# Substitutions in a minibinder against a KTSC domain-containing protein

The starting design is an 88-residue helical minibinder that lays its first helix across the target, a KTSC domain-containing protein from Comamonadaceae. Every structure and outcome described here is predicted, and none rests on a binding measurement.

Target sequence: MPRQFTAPAALSDKPYVAIQAINVESNQVATIGYDAATKTLALTFTRGPGHVYHYPNVEPELHAEFMAAESKGKFFGEHIKPLPFDKFPARTNATTRSGGEATA

Starting design: SSSSDDEDEAISQVWLHDMASDYREKIKAGGKSTGELKKELFDKLLSDAKDVAKENKKAIIKSLKKVKEAFPEFAKVFDKVIKEVEKL

On the binder's first helix, I11 and V14 cover an aromatic patch around the target's F45 and F76, while W15 lies against the target's R47 and G48. Binder D18 hydrogen-bonds to the target's H51 and Y53 and forms a salt bridge with its K87. The second helix also meets target R47, and the third reaches target F5.

## Trial 1: M19I and S21A

Together, M19I and S21A leave the prediction essentially unchanged, so the starting design remains the current lead. Isoleucine keeps methionine's contact with target G48 but not P49, while alanine settles more closely against target P8. Binder K44 reaches target G48, and binder D18 loses its hydrogen bond to target H51. These changes may offset one another.

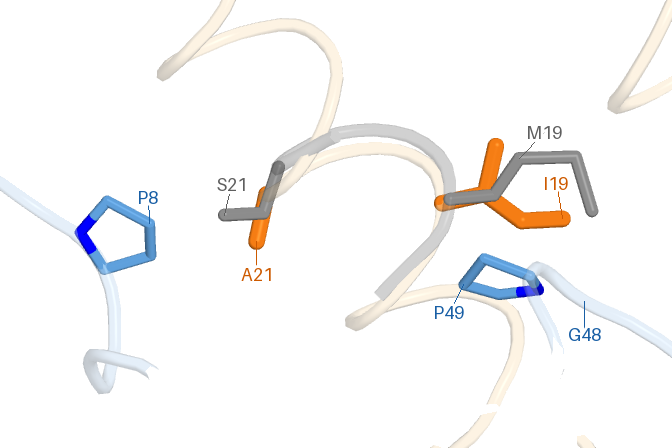
M19I and S21A beside target P8, G48 and P49, with old side chains in gray, new ones in orange and target residues in blue. Throughout, dashed lines are the polar contacts of just the one model drawn; the text counts only contacts that most of the models share.

## Trial 2: D5E, I11V and M19E

D5E, I11V and M19E bring a predicted gain and are carried forward. The smaller valine meets the same target residues as isoleucine: Q28, F45, G73 and F76. Binder E19 lies on target G48 and P49 as methionine did, and position 5 still has no lasting contact. Binder D48 loses a hydrogen bond to the backbone of target G48. The contacts do not explain the gain.

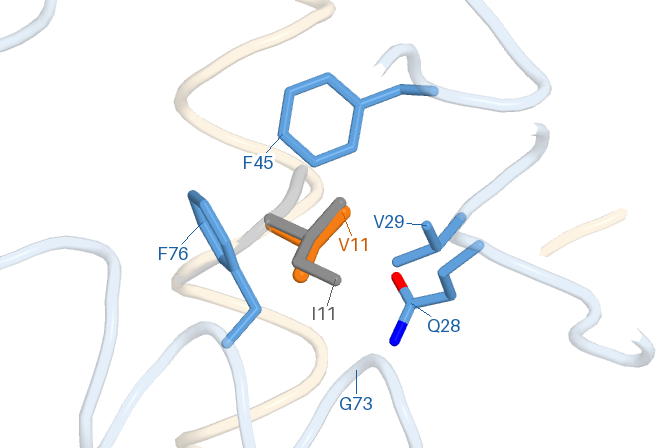
I11V among target Q28, F45, G73 and F76.

## Trial 3: V11Q and E69T

With V11Q and E69T, the design is far less likely to bind, by the model, and cannot be placed reliably on the target. Binder E69 lay outside the interface, whereas V11 covered the aromatic patch. The cost of burying a polar amide there is the likelier cause, although neither substitution is tested alone.

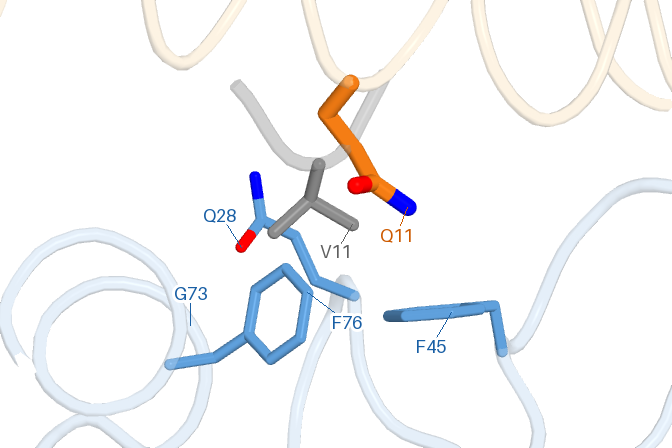
V11Q with target Q28, F45, G73 and F76.

## Trial 4: W15F and E55Q

The pairing of W15F and E55Q comes out behind in the prediction. Phenylalanine still rests on target R47 and G48, glutamine preserves the hydrogen bond to target N27, and binder D48 regains its bond to target G48. Tryptophan's broader ring may cover the arginine better, but the contacts show no clear cause.

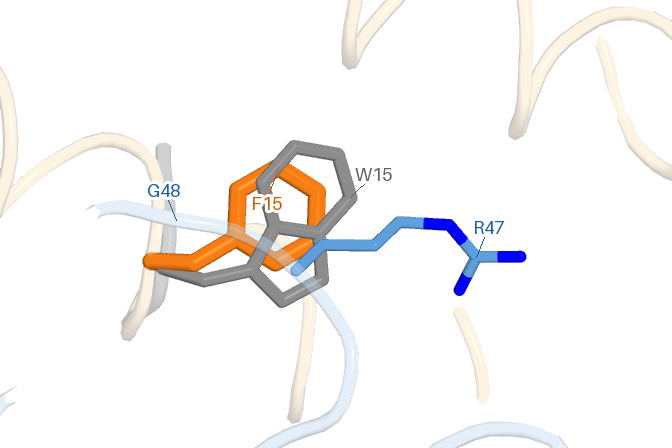
W15F next to target R47 and G48.

## Trial 5: D18G and E55P

A large predicted loss follows D18G and E55P. Glycine only grazes target P49 and H51, giving up aspartate's bonds to target H51, Y53 and K87. Proline drops the hydrogen bond to target N27. Both new residues also tend to destabilize helices, so the loss could reflect the fold as well as the interface.

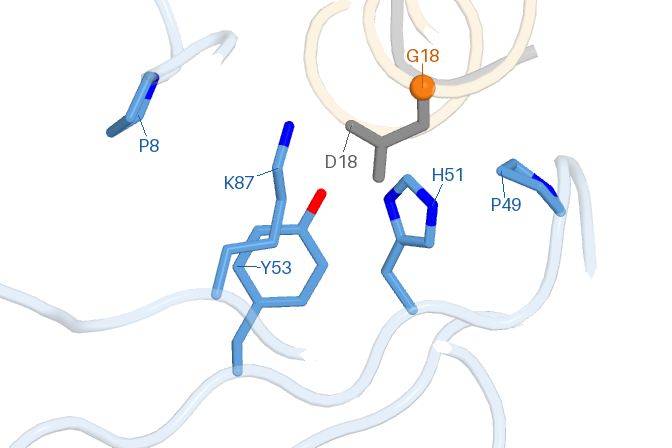
D18G facing target P49, H51, Y53 and K87.

## Trial 6: D8N, V11I and E19L

D8N, V11I and E19L make binding less likely, by the model. Asparagine loses aspartate's hydrogen bond to target Q28, leucine leaves target G48 and only skims P49, and binder E7 parts from target K74. Isoleucine keeps valine's partners. The result fits a preference for V11 or E19 in the binder, without separating either from position 8.

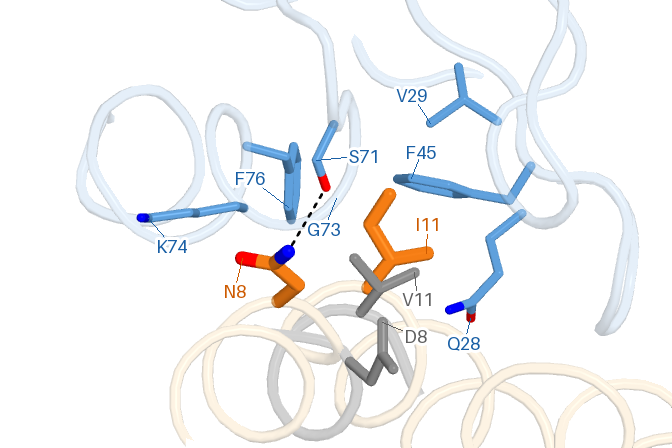
V11I and D8N near target Q28, F45, G73 and F76.

## Trial 7: V11D and D22Y

The design carrying V11D and D22Y falls far behind in the prediction. The binder shifts on the target, and residue 11 leaves the aromatic patch for a salt bridge with target K81. Tyrosine keeps position 22 against target P49 but loses the hydrogen bond to H51. A carboxylate is costly to bury among aromatic rings, which may drive the move; new contacts with target F5 and P8 do not compensate.

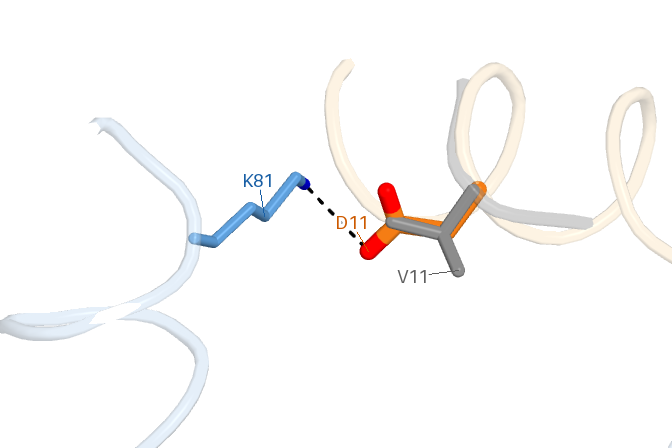
V11D and target K81, with the old binder superimposed on the new pose.

## Trial 8: D8E and E55H

Combining D8E with E55H puts the design ahead in the prediction, and it becomes the current lead. The longer glutamate retains the hydrogen bond to target Q28, histidine gives up the one to target N27, and binder H17 picks up target A7. Glutamate generally suits a helix better than aspartate, which may contribute, but the contacts offer little explanation.

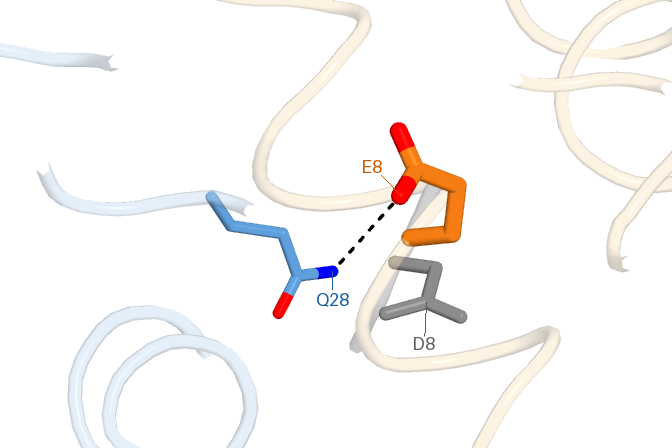
D8E beside target Q28.

## Trial 9: V11F and E19D

V11F and E19D produce a large predicted loss. Phenylalanine touches target Q28 and F45 but misses G73 and F76, suggesting that the ring is too bulky for valine's place. The shorter acid at position 19 no longer reaches target P49. Binder A10 also loses a backbone hydrogen bond with target K81, and binder W15 leaves target G48.

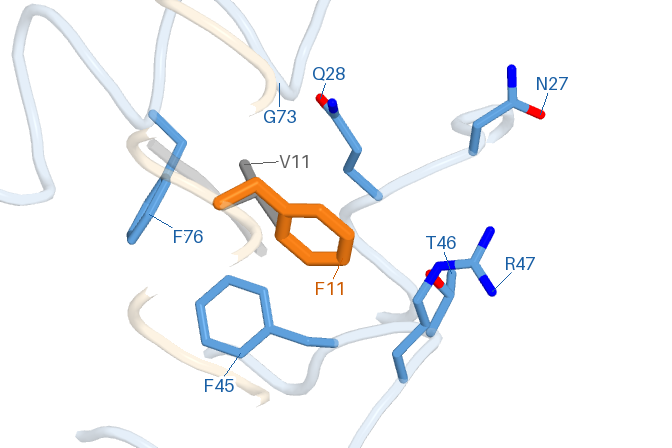
V11F with target Q28, F45, R47, G73 and F76.

## Trial 10: E8I and D18E

After E8I and D18E, the model finds the design much less likely to bind. Isoleucine exchanges the hydrogen bond to target Q28 for a glancing contact. Binder E18 still bonds to target Y53 but loses the hydrogen bond to target H51 and the salt bridge to K87. Since the charge at position 18 is unchanged, this network seems sensitive to side-chain length.

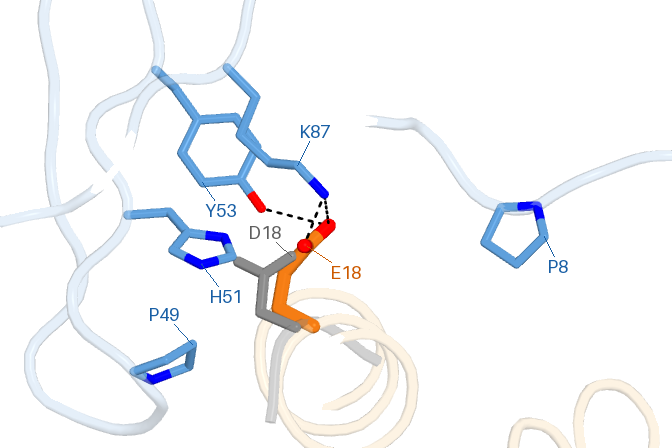
D18E among target P49, H51, Y53 and K87.

## Trial 11: E8I and Q13E

E8I, now paired with Q13E, yields a predicted gain, and both enter the current lead. Glutamate turns a hydrogen bond with target K81 into a salt bridge, a plausible source of the gain, while isoleucine again only brushes target Q28. Target G48 regains its bond to binder D48 and loses contact with binder E19. Because E8I is tolerated here, D18E is the likelier cause of the preceding loss.

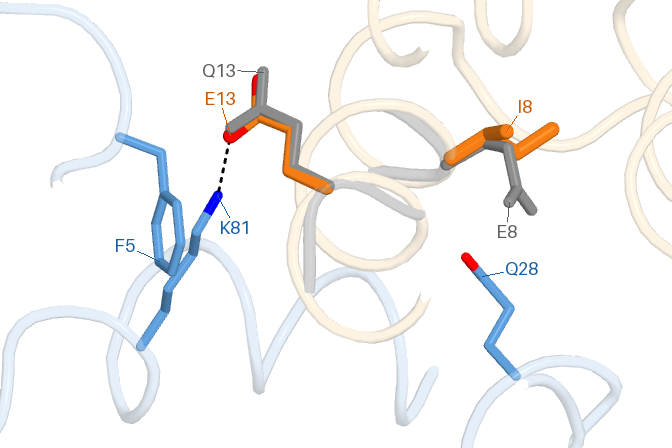
Q13E and E8I with target F5, Q28 and K81.

## Trial 12: V11H, E19T and D51F

The combination of V11H, E19T and D51F comes out far behind in the prediction. Histidine keeps valine's partners and adds a hydrogen bond to the backbone of target G73, but binder V14 loses target F76, perhaps through crowding. Threonine scarcely reaches target G48 and P49. Phenylalanine lies against target R47 without the former salt bridge, and binder V52 loses that arginine. Any of these changes could contribute.

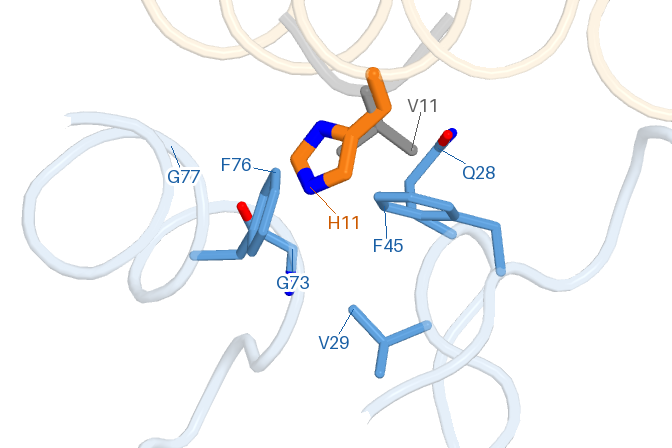
V11H among target Q28, F45, G73 and F76.

## Trial 13: E7G and H17A

E7G and H17A make the design more likely to bind, by the model, and both are kept. Glycine replaces glutamate's contact with target K74 by a light approach to Q28, G73 and K74. Alanine meets target F5, whereas histidine met P8. Binder D6 gains a backbone hydrogen bond with target Q28, and binder E19 and A70 reach target G48 and F5, respectively. Smaller side chains may let the binder settle closer.

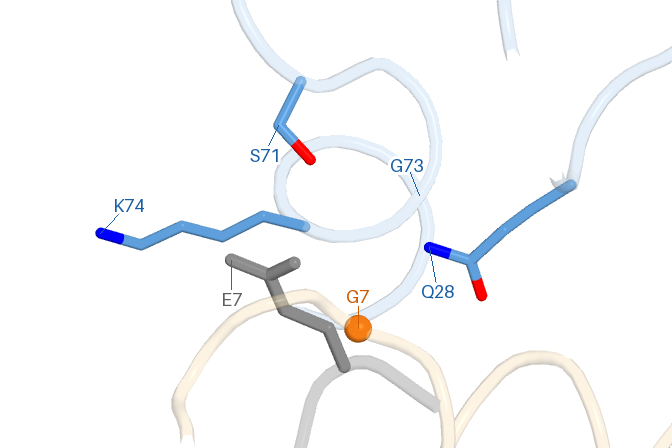
E7G near target Q28, S71, G73 and K74.

## Trial 14: G7N and D18L

For G7N and D18L, the predicted loss is large, and no dependable bound arrangement emerges. Leucine resembles aspartate in shape but cannot reproduce its bonds to target H51, Y53 and K87. That reading agrees with the other substitutions at position 18, though replacing the glycine may also matter.

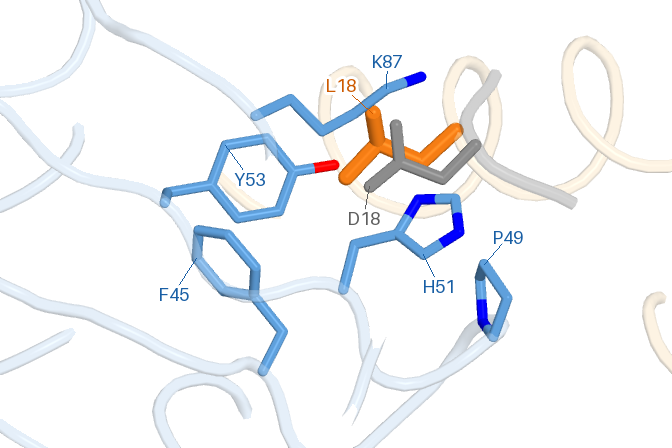
D18L with target P49, H51, Y53 and K87.

## Trial 15: E19N and V67I

E19N and V67I come out about level with the current lead in the prediction and are not retained. Asparagine keeps target G48 but loses P49, isoleucine loses target F5, and binder W15 slips from target G48. These contacts appear to be dispensable here.

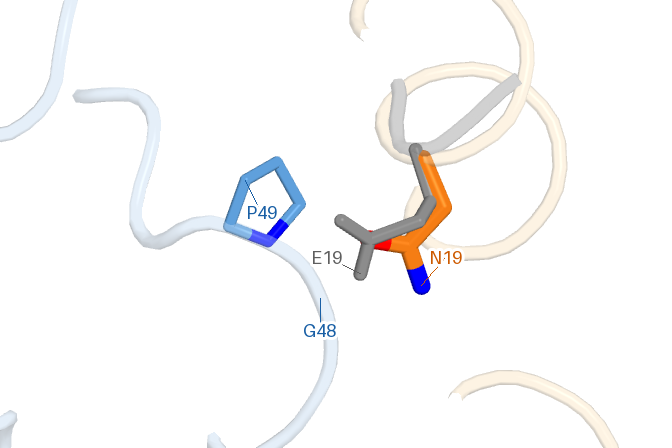
E19N beside target G48 and P49.

## Trial 16: G7E and I8D

G7E and I8D, which restore the starting residues, cause a large predicted loss. Glutamate hydrogen-bonds to target S71 and lies against G73 and K74, while aspartate bonds to target Q28. However, the backbone hydrogen bonds linking binder D6 and I8 with Q28 disappear. Those may be worth more than the added side-chain contacts.

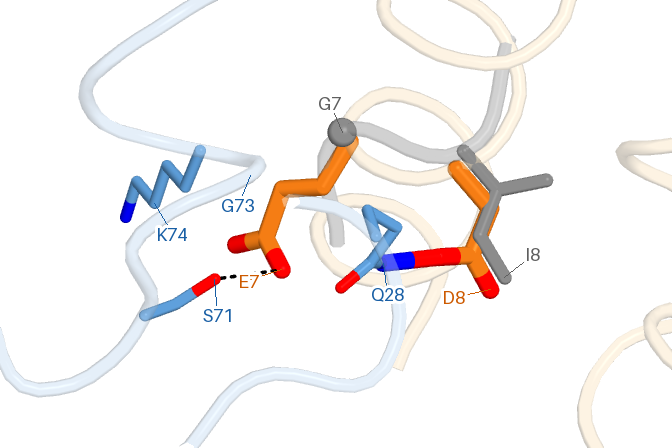
G7E and I8D near target Q28, S71, G73 and K74.

## The final design

The design from trial 13 is the best overall and stands far ahead of the start in the prediction. Relative to the start, it carries D5E, E7G, D8I, I11V, Q13E, H17A, M19E and E55H, and its interface is modelled with confidence.

Final design: SSSSEDGIEAVSEVWLADEASDYREKIKAGGKSTGELKKELFDKLLSDAKDVAKHNKKAIIKSLKKVKEAFPEFAKVFDKVIKEVEKL

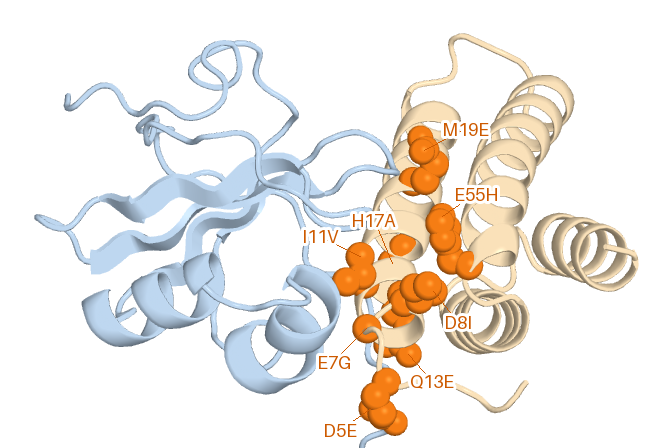
The final complex, with the target in pale blue, the binder in pale orange and side chains that differ from the start as orange spheres.

## What this target wants from a binder

The predictions favor a first helix that combines a small hydrophobic anchor with a precisely placed acid. Valine at binder position 11, supported by V14, covers the target's F45 and F76; every design with a polar, charged or aromatic residue at 11 falls far behind. Aspartate at binder position 18 engages the target's H51, Y53 and K87, and designs with glycine, leucine or even glutamate there also fare much worse. These substitutions all have companions, so the evidence lies in the repeated pattern.

Around these anchors, the predictions favor binder E13 opposite target K81, and retaining binder W15 and D51 around target R47. They also favor the small pair G7 and A17 in the binder, along with backbone hydrogen bonding to target Q28, and disfavor restoring both acids at positions 7 and 8. Binder position 19 appears more tolerant. Extra contacts alone are a poor guide: by the model, new bonds do not rescue designs that give up the small hydrophobic residue at position 11.